# Designing a minibinder for a PA2169 family four-helix-bundle protein

The target is a PA2169 family four-helix-bundle protein from a Planctomycetaceae bacterium.

Target sequence: MTSATMSGPTLSESTTEQLQELVQINIDSAKGFEDASHELSNSHLIRLCGDLANERRRQASELTKYVEMTGQVAPKDGSFLAAVHRSWMKTRKLFLSNDEYAILAEAERGEDQIKDAYEQALRETTGSPVNRALQRHFLKVKEAHNRIRSLRDARV

Starting binder sequence: MSEEARERLREIDEEMRAEEAAGRATEEFVRGRFMKQIRVLRPFRDAARRAGDEEAAREYKAAMLQIARNYAEAMGPEEAVELFEEVVR

Backbone model:
Amino acid sequence: MTSATMSGPTLSESTTEQLQELVQINIDSAKGFEDASHELSNSHLIRLCGDLANERRRQASELTKYVEMTGQVAPKDGSFLAAVHRSWMKTRKLFLSNDEYAILAEAERGEDQIKDAYEQALRETTGSPVNRALQRHFLKVKEAHNRIRSLRDARV
Amino acid sequence: MSEEARERLREIDEEMRAEEAAGRATEEFVRGRFMKQIRVLRPFRDAARRAGDEEAAREYKAAMLQIARNYAEAMGPEEAVELFEEVVR
Repeated sequence: MTSATMSGPTLSESTTEQLQELVQINIDSAKGFEDASHELSNSHLIRLCGDLANERRRQASELTKYVEMTGQVAPKDGSFLAAVHRSWMKTRKLFLSNDEYAILAEAERGEDQIKDAYEQALRETTGSPVNRALQRHFLKVKEAHNRIRSLRDARV
Repeated sequence: MSEEARERLREIDEEMRAEEAAGRATEEFVRGRFMKQIRVLRPFRDAARRAGDEEAAREYKAAMLQIARNYAEAMGPEEAVELFEEVVR
């Protein structure tokens, strides 16, 4: 049991809502990276996307524990909009000539979204024990975002 | 697939991405974009058939089927029935 679940209401409704959103975004990101790893042919990119999918799943799992300690249920499946986005991305292969660039560009956009979500959550969780976990996640998200953008740009 | 067909698909992709970015990509809009992709490819399939280019015609049909299958993967097969019907027209 973490200190965040000790008898008091240590998580506000706003904090819990941010955690729920972050769990959802991490699940969607993991599914996106997993799909990318199956669509790429470059072995380095396949391994990178697989590693990032695992990292996002670990992040979702950690945040889920905080959510469940409040007595609430965290998201377990990908969202409708993310599933649609992934299916649309598969359709783009029919007319894009550079699959690696397109796959990395969408990954970069997804990382931008999760980065923004963590920034907002960090502002709203100052002083909470969960804030330390969010800071650790945010550093990894920033590193991944920069890495993906660099790899995308190298394929222009 | 011809460069003209690719350009039509790119235009539809730009519409989709613009609405996604604006937060306005409703289920109805999204379904319409998948349907539009199928519909814009059909004249190319039909022209290939008229020209006797069976390989090109098969390529266009395969692309139309893949679009419907992608929608079905996201939305379920029952939601994709009209898209599959459009492919066979």

Every structure and binding outcome here is computed, and none is measured.

## Contacts along the target's helical face

Q: Imagine a binder that differs from the starting design, our first reference, only by R10->Q + E27->N. How would its affinity compare?

A: Predicted affinity is comparable. Q10 in binder helix 1 rests against target F95 as arginine did, and N27 in helix 2 keeps the contact with target F80. Neither contact seems to need a charge.

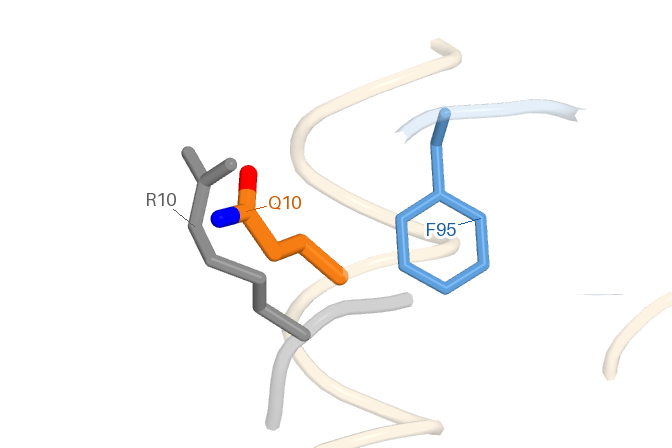
R10->Q beside target F95, with the old side chain gray, the new one orange and target residues blue. Only one of the repeated predictions is pictured each time, with dashes for its possible hydrogen bonds; only those that persist from model to model count as bonds in the text.

Q: Does F34->L + E73->L weaken or strengthen the binder's grip?

A: It is predicted to weaken it. In the reference, F34 in helix 2 lies against target S87 and W88, while E73 in helix 3 forms a salt bridge with target K90. The variant has no reliable pose. Losing the ring, the charge or both could be responsible.

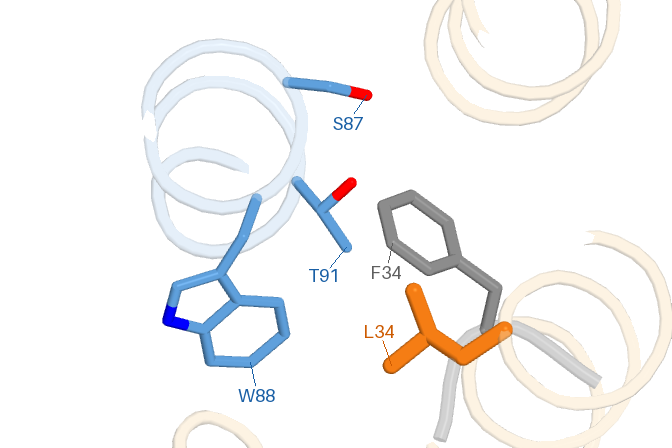
F34->L with target S87, W88 and T91.

Q: What do you predict D13->T + E20->R + F34->Y does to target engagement?

A: Engagement is probably weaker, and the model cannot place the binder with confidence. In helix 1, D13 had a hydrogen bond to target W88 and a salt bridge to R92, while E20 hydrogen-bonded to target H85. Both acids disappear as the ring at 34 gains a hydroxyl, so no single mutation can be blamed.

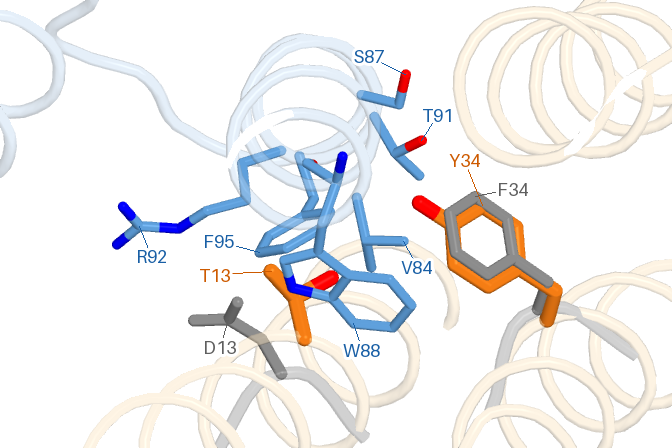
D13->T and F34->Y laid onto the reference pose, near target W88, R92 and their neighbors.

Q: Suppose the only difference is Q37->I. How would affinity compare?

A: Predicted affinity is higher, and this design becomes the reference. Both side chains reach from helix 2 to target W88, but nonpolar isoleucine plausibly suits the indole ring better than an amide does. Other contacts shift too: binder F34 meets target T91, and target F95 trades binder R6, R10 and D13 for M1.

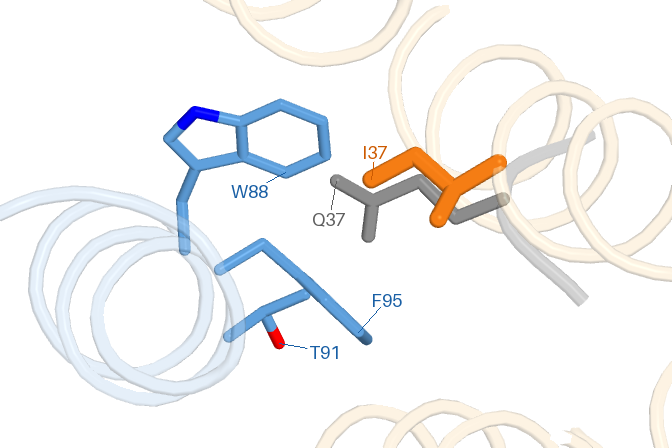
Q37->I with target W88, T91 and F95.

## Around target F80, F95 and R92

Q: Would E27->K loosen or tighten the binder's hold?

A: Neither: the predicted hold is essentially unchanged, so E27 stays. Lysine leans on target F80 just as glutamate did. With acidic, neutral and basic residues all tolerated, this position appears indifferent to charge.

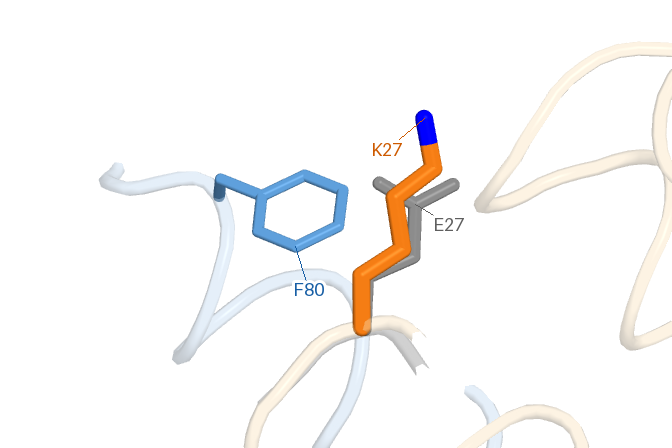
E27->K beside target F80.

Q: Predict the consequence of M1->R for engagement.

A: Engagement is probably weaker. M1, at the binder's amino terminus, lay against target F95, and with arginine no convincing complex emerges. A charged group may be a poor substitute for methionine beside that aromatic ring.

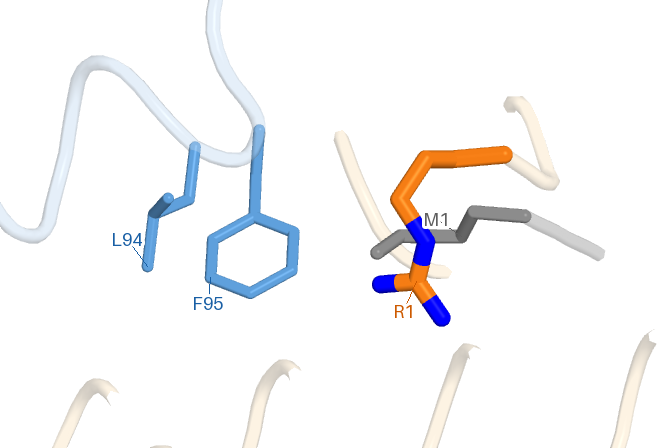
M1->R near target L94 and F95.

Q: Picture the reference with L9->E + A74->L. How would its affinity compare?

A: Affinity is predicted to be higher, and both mutations are carried forward. E9 in helix 1 keeps leucine's contact with target F95 and adds packing and a salt bridge with R92. In helix 3, A74 only grazed target A83 and S87, whereas leucine settles against both and V84. Either charge pairing or fuller packing could explain the gain.

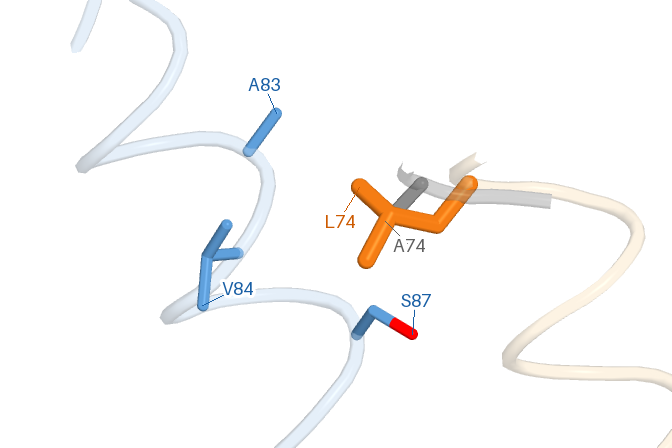
A74->L with target A83, V84 and S87.

## Around target H85, W88 and K90

Q: Does E20->K strengthen or weaken the grip?

A: It greatly weakens the predicted grip, leaving the pose uncertain. Binder E20 both touched and hydrogen-bonded to target H85. Lysine cannot accept a hydrogen bond, and it brings positive charge to a face that already has several basic residues. This reasoning also fits the earlier design containing E20->R.

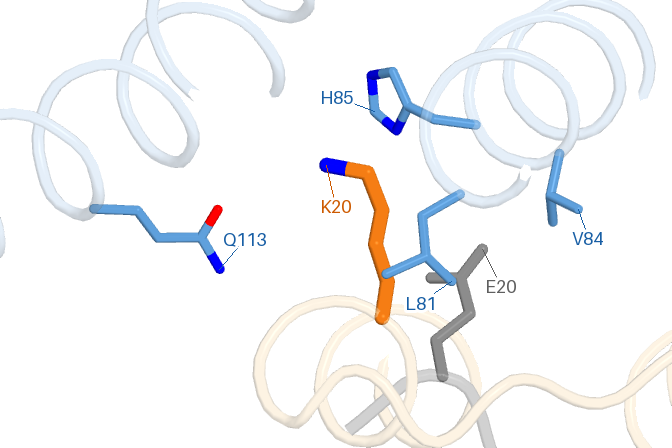
E20->K with target L81, V84, H85 and Q113.

Q: What follows for engagement from I12->F + E73->G?

A: Engagement is probably much weaker, with no dependable binding pose. I12 in helix 1 sat against target W88, where phenylalanine may be too bulky. Glycine at 73 removes the salt bridge to target K90 and tends to destabilize helices. This design cannot separate those effects.

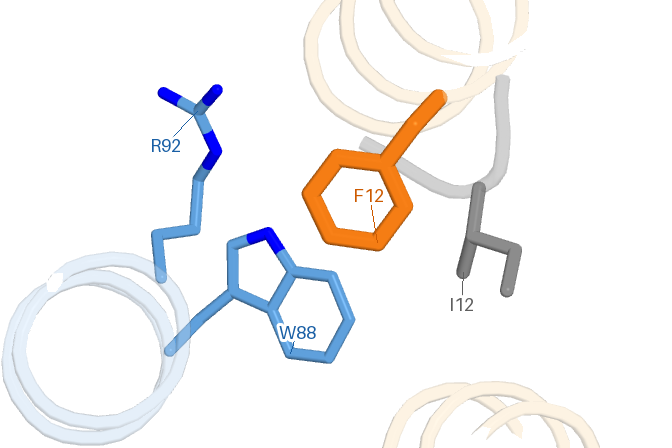
I12->F laid onto the reference pose, beside target W88 and R92.

Q: Imagine changing only E73->T. How would affinity compare?

A: Predicted affinity is far lower, and the binder again has no clear placement. Threonine is short and uncharged, so it cannot reproduce the salt bridge to target K90. Designs with leucine, glycine and now threonine here all lose ground, which suggests that this charge pair matters.

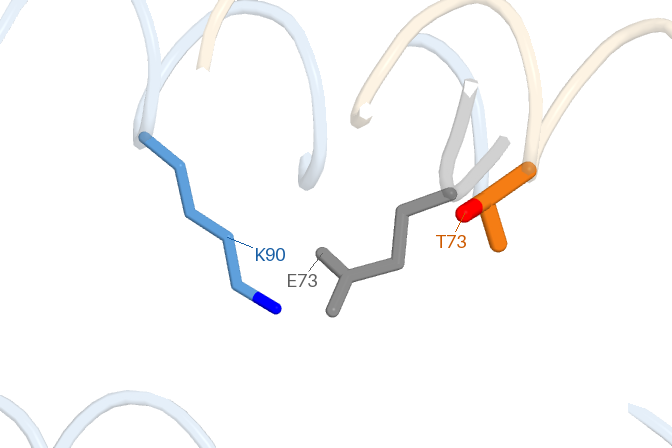
E73->T beside target K90.

Q: Is the grip weaker or stronger with D13->S + L74->A?

A: The predicted grip is about the same, so the reference stands. Binder S13 gives up the salt bridge to target R92 but hydrogen-bonds to both R92 and W88. Alanine at 74 gives up the packing against target A83, V84 and S87, while binder E27 picks up target F80 and I67 picks up F95. The new contacts may offset the losses, and neither D13 nor L74 looks indispensable.

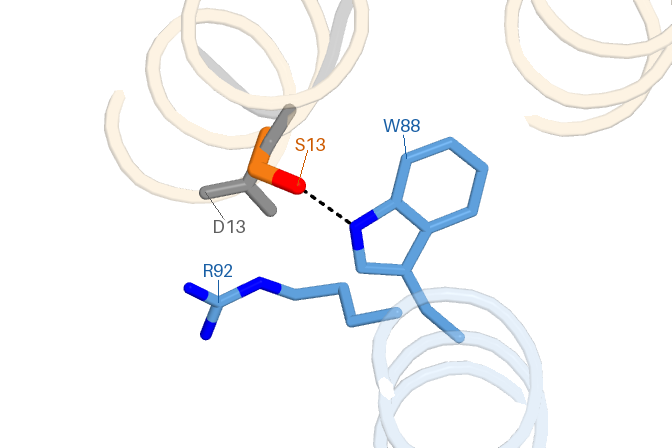
D13->S with target W88 and R92.

## The binder's loop and the surface from target L81 to F95

Q: How do you expect A25->L + A51->S to affect engagement?

A: Engagement is probably stronger, and this becomes the reference. Loop residue 25 brushed target F80 and L81 as alanine, and leucine extends that light contact to V84. Position 51 in helix 2 has no lasting target contact either way. Elsewhere, binder E20 and E27 gain packing on target L81 and F80 respectively, and R17 loses a salt bridge to target E106. Better cover of this nonpolar patch may help, but the contacts offer no clear explanation.

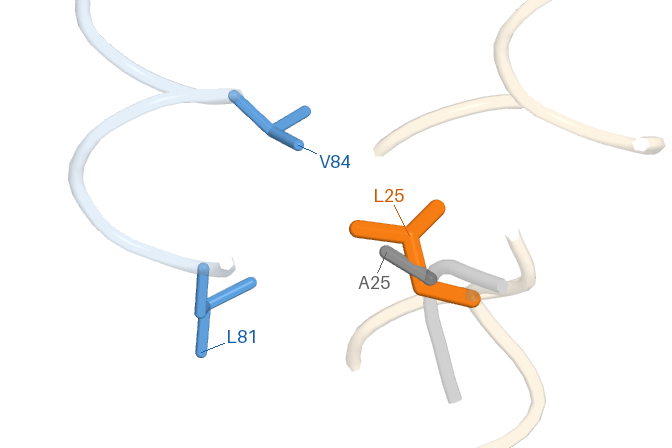
A25->L near target L81 and V84.

Q: Consider a version with R8->L + E11->V + F34->Y. How would its affinity compare?

A: Predicted affinity is higher, and all three mutations are kept. Positions 8 and 11 in helix 1 make no steady target contact before or after. F34 offered only packing, whereas Y34 lies against target W88 and T91 and hydrogen-bonds to S87, T91 and the backbone of S87 and W88. Among other shifts, binder A5 reaches target F95 and L25 settles onto V84.

Tyrosine is the likeliest contributor, though it is not tested alone. Its earlier setback alongside D13->T + E20->R may have come from those companions.

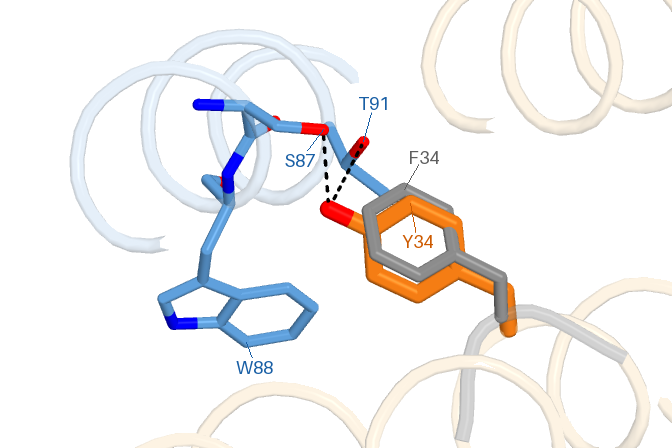
F34->Y with target S87, W88 and T91.

Q: Would A5->E + M16->F tighten or loosen the hold?

A: It is predicted to loosen it greatly, and no trustworthy pose remains. In helix 1, A5 touched target F95 and M16 touched target W88. Glutamate puts a charge by a nonpolar ring, and rigid phenylalanine may not fit where flexible methionine did. Either could account for the loss.

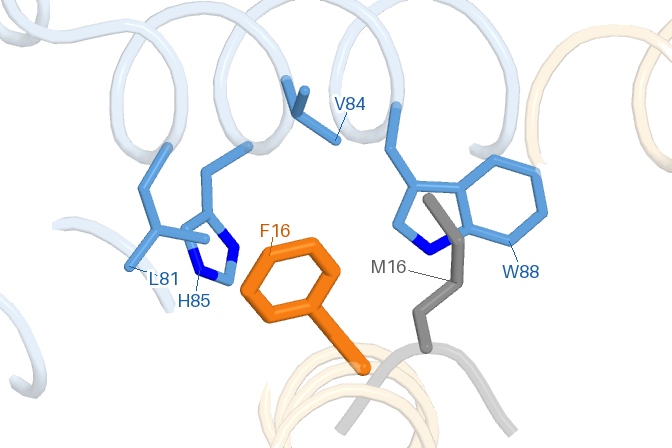
M16->F laid onto the reference pose, with target L81, V84, H85 and W88.

Q: Predict the effect of E9->D + Y34->F + Y71->P on engagement.

A: Engagement is probably weaker, so the reference is retained. Binder D9 keeps the salt bridge to target R92 but no longer reaches L96. F34 still packs but loses tyrosine's hydrogen bonds. Position 71 only skims target S87 either way, yet proline may distort helix 3: binder L74 loses target S87 and M75 loses F80, although E73 gains a salt bridge to target R86. The result fits a useful hydroxyl at 34 without proving it.

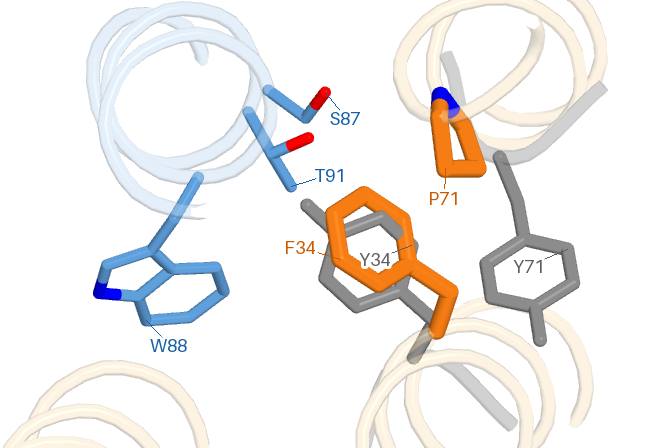
Y34->F and Y71->P with target S87, W88 and T91.

## What this target wants from a binder

The best design carries R8->L + L9->E + E11->V + A25->L + F34->Y + Q37->I + A51->S + A74->L. It is predicted to bind far better than the start, with a confidently modelled interface.

Final binder sequence: MSEEARELERVIDEEMRAEEAAGRLTEEFVRGRYMKIIRVLRPFRDAARRSGDEEAAREYKAAMLQIARNYAELMGPEEAVELFEEVVR

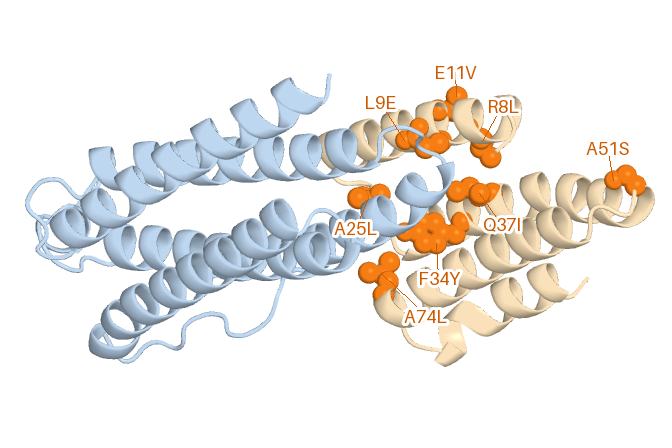
The final complex, with the target pale blue, the binder pale orange and side chains that differ from the start as orange spheres.

The predictions favor nonpolar side chains around target W88 and F95, supplied by binder M1, A5, I12, M16 and I37, with the gain from I37 seen in isolation. At 34 they favor an aromatic ring, probably best as tyrosine bonding to target S87 and T91. Leucines at 25 and 74 cover the patch around target V84, though their individual value is uncertain.

They also favor well-placed acids: binder E20 for target H85, E73 for K90 and, less conclusively, E9 for R92. Position 27 is permissive, and 13 can apparently be serine if it keeps its hydrogen bonding.

The clearest things to avoid are positive charge at binder positions 1 and 20 and loss of the acid at 73. Phenylalanine at 12 or 16, glutamate at 5 and proline at 71 are also suspect, but each appears only alongside other mutations.